# Side-chain swaps in a minibinder for an alpha/beta hydrolase

The target is an alpha/beta hydrolase, or possibly one domain of it: MPTTTPITSYAVMYSANNFPPRIWLKNADKFIGQAVFVRNADPLPADNLTNGQVNLFYRLADFQHILDVLRHEQPVYLLFNGSGGGSENAIMTGSEMVGEGE

The starting binder has 78 residues: SKEEADAQDRYLLEIAAQNIAYAKKMIAINKAELEKVKDKDGERAKKLRSEIRWLTLFLDNAIAMYAQTEKRLKERRQ

In silico complex, binder last:
Amino acid sequence: MPTTTPITSYAVMYSANNFPPRIWLKNADKFIGQAVFVRNADPLPADNLTNGQVNLFYRLADFQHILDVLRHEQPVYLLFNGSGGGSENAIMTGSEMVGEGE
Amino acid sequence: SKEEADAQDRYLLEIAAQNIAYAKKMIAINKAELEKVKDKDGERAKKLRSEIRWLTLFLDNAIAMYAQTEKRLKERRQ
């Protein structure tokens, strides 16, 4: 079943070594998923749902863009439509009534 | 390719292992800090419990991701 879950806060792990950056996503005090930012040279793993929590895989080049959405937009949602490479999963704004401009 | 998939899964095992180690460490630190707090109903204690709660869920995810990824590697090698 597709799910849309509000993201109310997040934590960033940007390792000083060559591990991919991760952003750990929360709804209140619940961990709901993470975004992993894989180097361009590596193939992207498939998105998946593990223990009811979403693992999204972006390219490293997307890190700043995703962080900017999380920093600057409200409300923001975690969208999960399915495991595998054919499903559209996202960190997104507007999945309900859209606000009038700002 | 199979080579790329194996490399990515080994990388994911390493990421999951790092998440496990971090979560365990931070849960222990927050629990020790919570023991020291005088007002168990105060805002500091509430924040520490909130941190422990999300870190516990995060730890469970990382353990499961490690197991899932390890299984995928084994199945690919038959």

The site consists of target strands and neighboring loops. Binder helix 1 lies against target F19, P20, P45 and F57 and reaches R22, M13 and W24. Helix 2 covers the target's aromatic W24 and F31, with polar target residues on either side: D29 and K30 at one end, T50 and Q53 at the other.

All structures and outcomes here are computed predictions, not measurements. Each trial makes one or two swaps in the parent sequence, the best design so far, and is compared with it.

## 1. E4V and N61T

With E4V and N61T, the binder ranks far lower and is set aside. In the parent sequence, E4 on helix 1 has no lasting target contact, while N61 on helix 2 rests against target F31 and hydrogen-bonds to target Q53 and the T50 backbone. The variant cannot be placed reliably. Threonine may be too short to make those bonds, although the paired swaps prevent assigning blame.

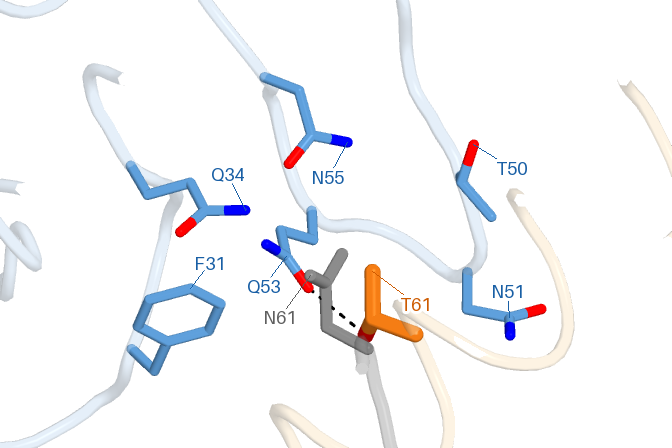
N61T is shown with the old side chain in gray, the new one in orange, and target residues including F31, T50 and Q53 in blue. Each close-up shows one of several predicted models, with close polar atoms joined by dashes; some don't hold up in repeat predictions, and the text doesn't count them.

## 2. L12W

The helix 1 swap L12W is predicted to be very harmful and is dropped. Leucine sits against target P45 and F57, whereas the tryptophan variant has no dependable pose. Both side chains are hydrophobic, so the likely problem is fitting a large, rigid ring into this space.

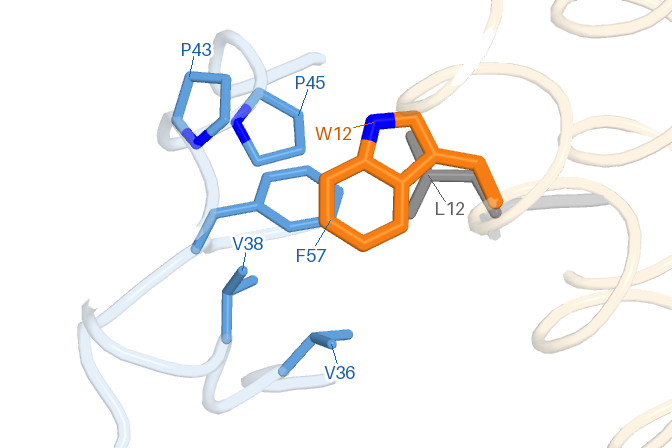
L12W is overlaid on the parent pose near target V36, P45 and F57.

## 3. N19V and D60L

Combining N19V with D60L gives a large predicted loss, so neither is kept. Binder N19, on helix 1, hydrogen-bonds to target R22 and leans on W24; binder D60, on helix 2, only grazes target N51. The new binding mode is uncertain. Valine's side chain cannot hydrogen-bond to arginine, which may matter, but either swap could be responsible.

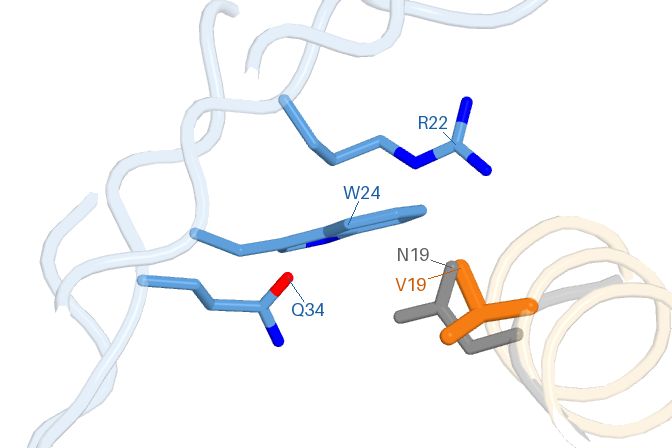
N19V is overlaid on the parent pose beside target R22, W24 and Q34.

## 4. Q8I

Q8I is predicted to be harmless, ranking about level with the parent sequence. Glutamine on helix 1 touches target P45, and isoleucine reaches both P43 and P45. A nonpolar side chain is a reasonable partner for proline rings, but the added contact brings no evident advantage, and Q8 stays.

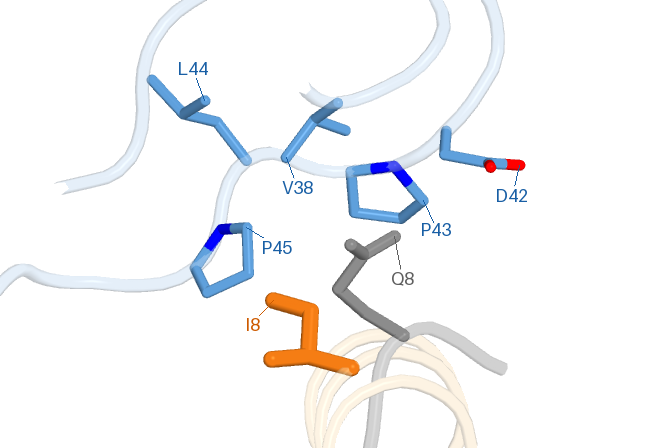
Q8I appears beside target P43, L44 and P45.

## 5. W54R

W54R is expected to reduce affinity sharply and is discarded. On helix 2, tryptophan nestles among target W24, K26, D29 and F31, with a backbone-to-backbone hydrogen bond to D29. No convincing complex emerges with arginine. It probably cannot replace the broad aromatic surface, and it would bring positive charge close to target K26.

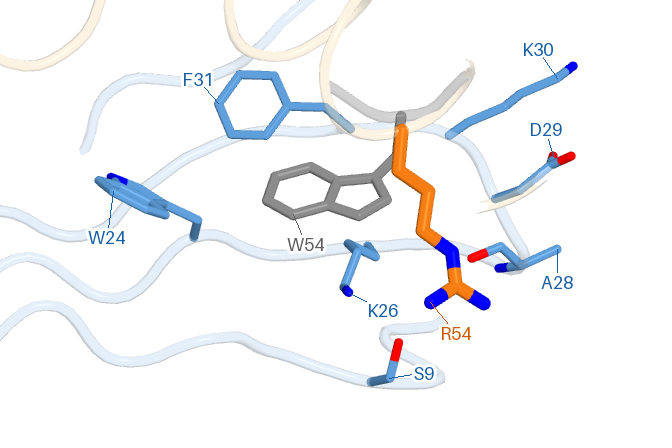
W54R is overlaid on the parent pose among target W24, K26, D29 and F31.

## 6. R53K and A64E

The helix 2 pair R53K and A64E ranks far worse, leaving the parent sequence unchanged. Binder R53 forms a salt bridge with target D29 while lying near the like-charged K30, and binder A64 brushes target T50 and N51. The variant's placement is unresolved. Lysine's shorter reach or glutamate's added size and charge could each contribute.

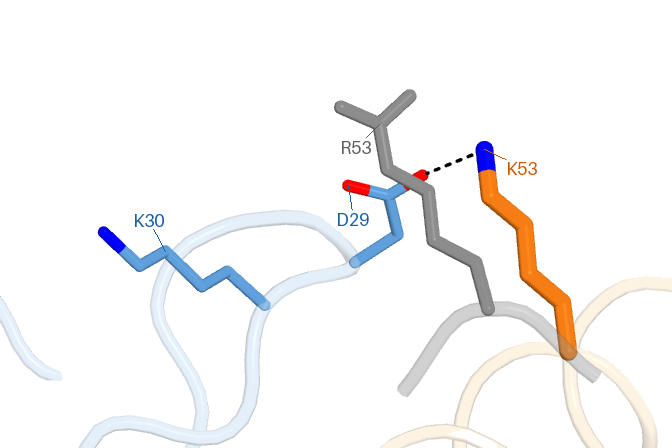
R53K is shown with target D29 and K30.

## 7. Y11E and S50H

Together, Y11E and S50H are predicted to be strongly harmful and are not retained. Binder Y11, on helix 1, lies against target P20, while binder S50, on helix 2, scarcely meets target D29. Trading an aromatic ring for a carboxylate beside proline is a plausible cost, but there is no trustworthy pose, and the histidine may also play a part.

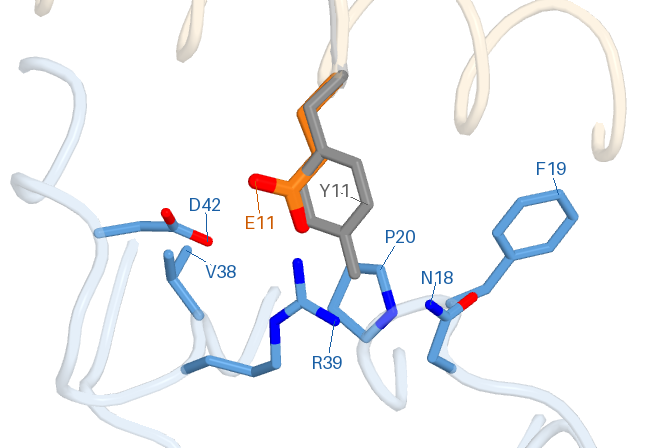
Y11E is overlaid on the parent pose near target F19, P20 and D42.

## 8. N19M and A64L

Pairing N19M with A64L ranks much lower, and both are dropped. Methionine lacks the amide through which binder N19 bonds to target R22, and leucine adds bulk where binder A64 skims target T50 and N51. The new contacts cannot be read reliably. Both nonpolar replacements of N19 accompany losses, suggesting that its polar bond matters, though neither is tested alone.

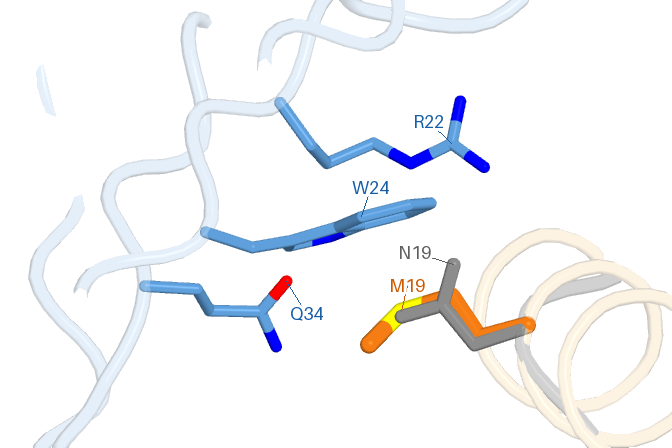
N19M is overlaid on the parent pose beside target R22, W24 and Q34.

## 9. F58L

F58L brings a large predicted gain and enters the parent sequence. Leucine on helix 2 meets the same target residues as phenylalanine, W24 and F31, while nearby binder W54 stops packing against target D29. These contacts alone do not explain the gain. Perhaps a smaller, nonaromatic side chain lets the helix settle more comfortably against the target's rings.

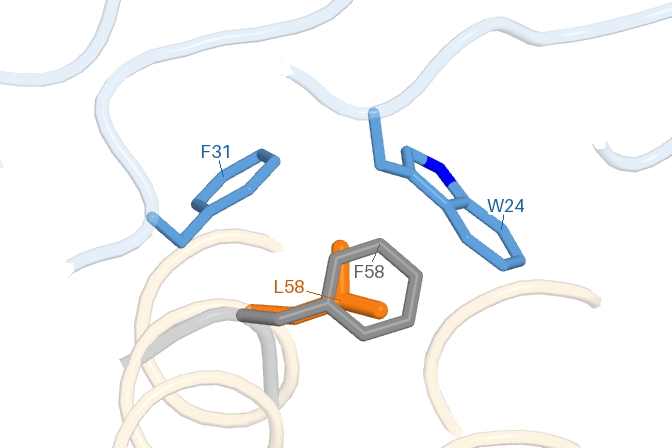
F58L is shown against target W24 and F31.

## 10. E14M and R53N

E14M and R53N together are expected to enhance affinity, and both are carried forward. On helix 1, glutamate hardly reaches target F19, whereas methionine lies against F19 and P20, a suitably nonpolar patch. On helix 2, asparagine replaces the salt bridge to target D29 with hydrogen bonds to that residue's side chain and backbone. Either change, or both, may supply the benefit.

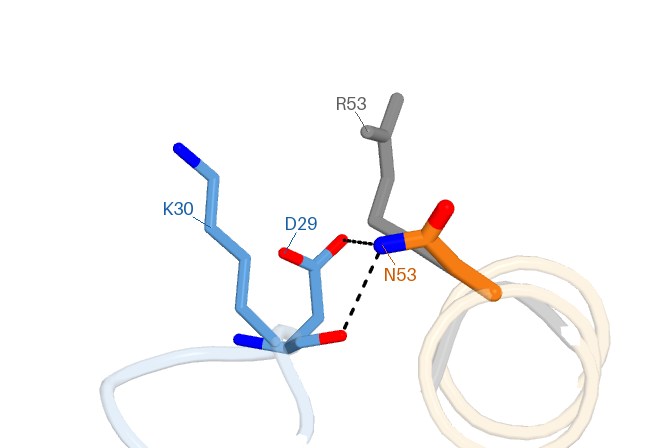
R53N appears next to target D29 and K30.

## 11. N61L

N61L ranks far below the parent sequence, which keeps its asparagine. Leucine is similar in size but cannot make the side-chain hydrogen bonds to target Q53 and the T50 backbone, and the variant finds no well-defined pose. Since this swap stands alone, it suggests more directly that packing against target F31 is insufficient without the polar bonds.

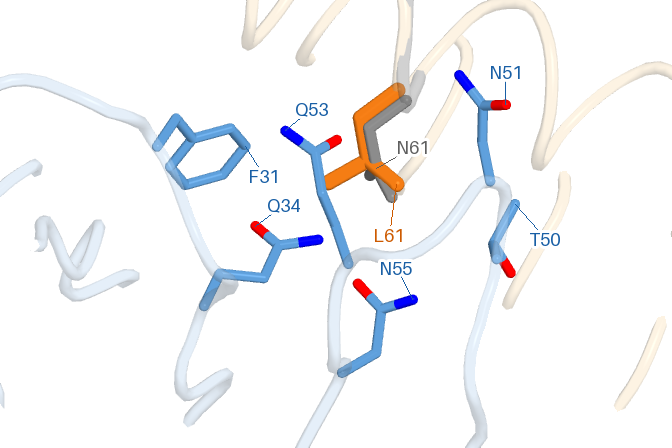
N61L is shown among target F31, T50 and Q53.

## 12. L58M

L58M leaves the ranking essentially unchanged, so L58 remains. Methionine contacts target W24 and F31 just as leucine does. Read alongside trial 9, this suggests that the position accepts different nonaromatic hydrophobic side chains more readily than a phenyl ring.

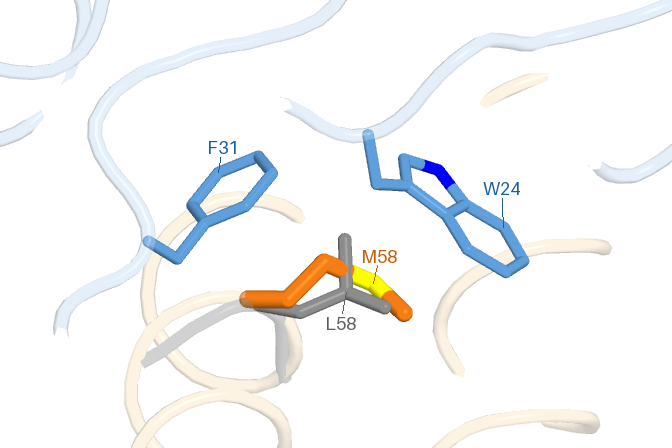
L58M appears against target W24 and F31.

## 13. L12H

L12H is predicted to be harmful and is not adopted. Histidine keeps the contact with target F57 but loses P45. Along helix 1, binder A7 and Y11 lose target P43 and binder Q8 stops packing against L44, while binder I15 gains target R22. The polar ring may shift this end of the helix away from the target loop.

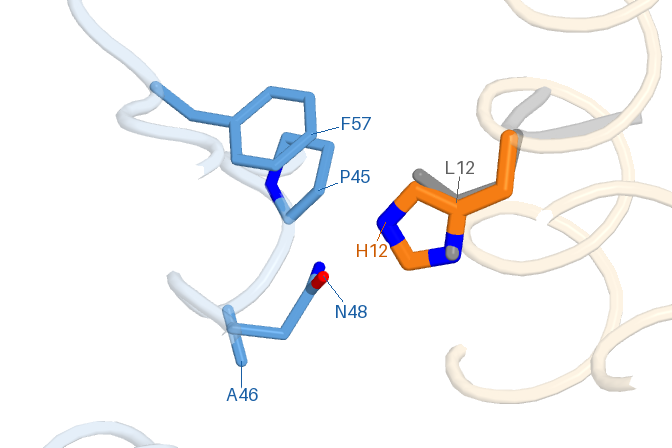
L12H is shown near target P45, N48 and F57.

## 14. D60H

With D60H the binder ranks worse, so D60 stays. Both side chains make only glancing contact with target N51. Elsewhere, target P43 gains binder Q8 as a partner and loses binder Y11. These small changes offer no clear explanation.

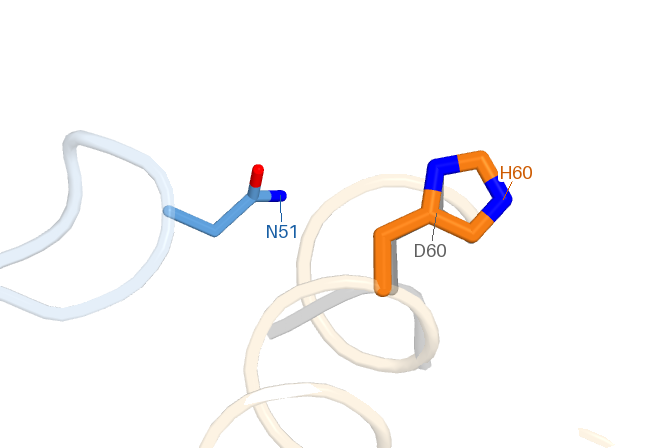
D60H appears beside target N51.

## 15. N61Q

N61Q produces a large predicted loss and is discarded. Glutamine preserves the amide that bonds to target T50 and Q53 in the parent sequence, but carries it one carbon farther out, and the complex is no longer modelled with confidence. Given the threonine and leucine results, the position seems to need both asparagine's chemistry and its length.

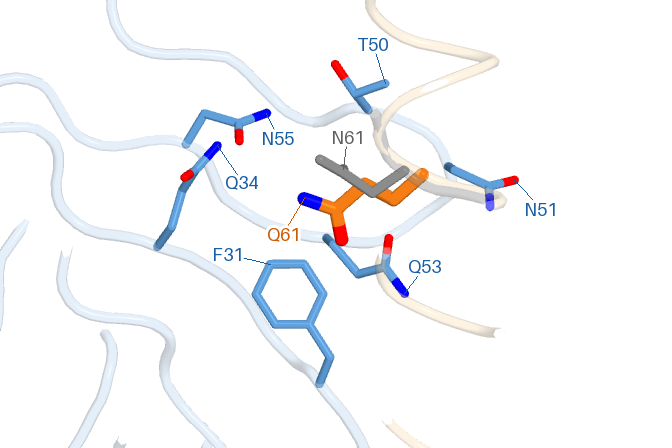
N61Q is overlaid on the parent pose among target F31, T50 and Q53.

## 16. L57G

L57G ranks higher and becomes part of the parent sequence. Leucine on helix 2 rests against target K30; glycine gives that up and makes a backbone hydrogen bond to target Q53. Binder M65 also gains contact with target N55. Glycine usually costs helix stability, but removing the side chain may allow a closer approach here.

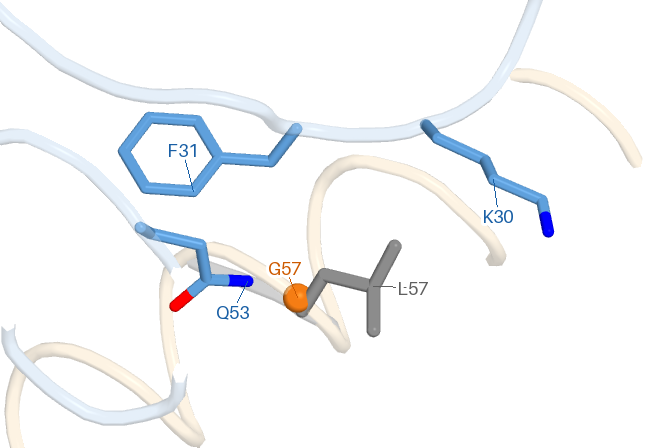
L57G is shown with target K30, F31 and Q53.

## 17. L12A

L12A is predicted to be neutral, and the parent sequence keeps leucine. Alanine still touches target P45 but no longer reaches F57, and binder M65 loses target N55. Histidine keeps the opposite partner and ranks worse, so fitting beside target P45 may matter more than reaching F57.

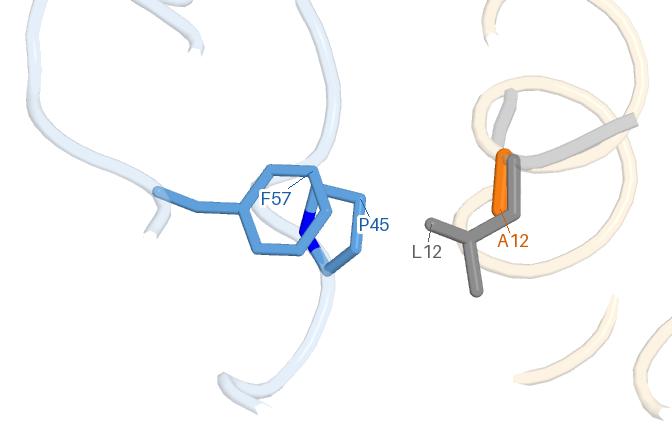
L12A appears near target P45 and F57.

## 18. Q68V

Q68V ranks about the same and is not carried forward. In this parent sequence, the helix 2 glutamine only grazes target T50, and valine has no persistent partner. The contact between binder M65 and target N55 again disappears without evident cost, suggesting that it contributes little.

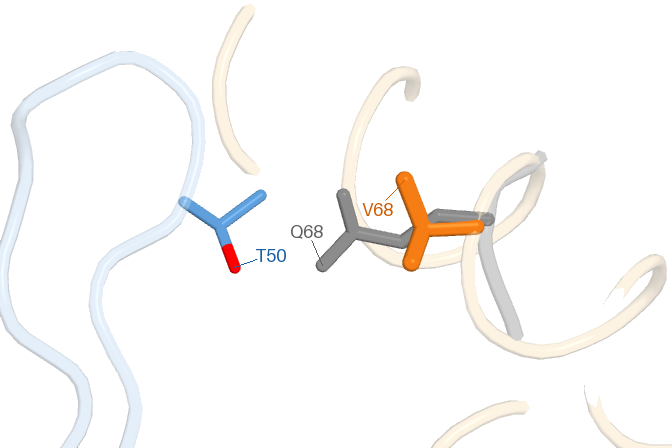
Q68V is shown with target T50.

## 19. A64S

A64S yields neither a predicted gain nor a loss, so alanine stays. Both small side chains lightly touch target T50 and N51. The larger glutamate and leucine appear only in pairs that rank far lower, so a size limit here is possible but unproven.

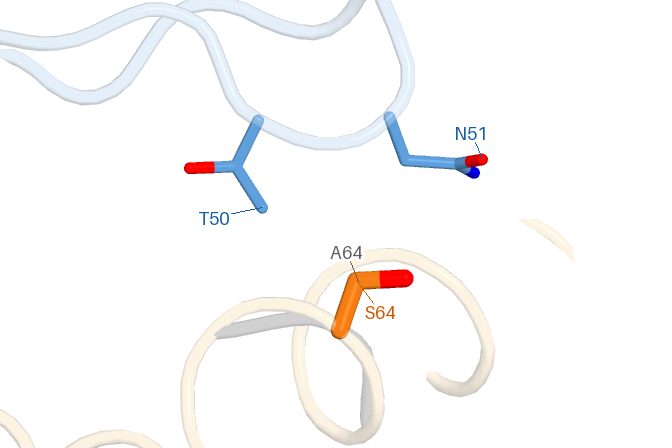
A64S appears beside target T50 and N51.

## What this target wants from a binder

The best design carries E14M, R53N, L57G and F58L and ranks far above the start, with a confidently predicted interface: SKEEADAQDRYLLMIAAQNIAYAKKMIAINKAELEKVKDKDGERAKKLRSEINWLTGLLDNAIAMYAQTEKRLKERRQ

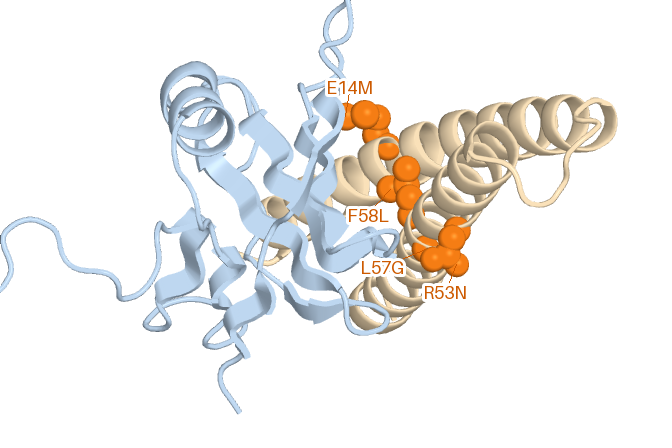
The final complex shows the target in pale blue and the binder in pale orange, with side chains that differ from the start as orange spheres.

On binder helix 2, the predictions favor tryptophan at 54 and leucine or methionine at 58, together covering target W24 and F31. They favor asparagine at 61, bonding to target Q53 and the T50 backbone, and glycine over leucine at 57.

On helix 1, binder Y11 spreads across target P20, V38, D42, P43 and P45, and binder N19 bonds to target R22 and Q34. An aromatic ring and an amide appear to suit these positions, although the evidence comes from paired swaps. Position 12 accepts leucine or alanine beside target P45. Binder M14, against target F19 and P20, is favored jointly with helix 2's N53, which bonds to target D29.

The predictions argue against ring side chains at binder positions 12 and 58, arginine at 54, histidine at 60, and even a conservative replacement of N61.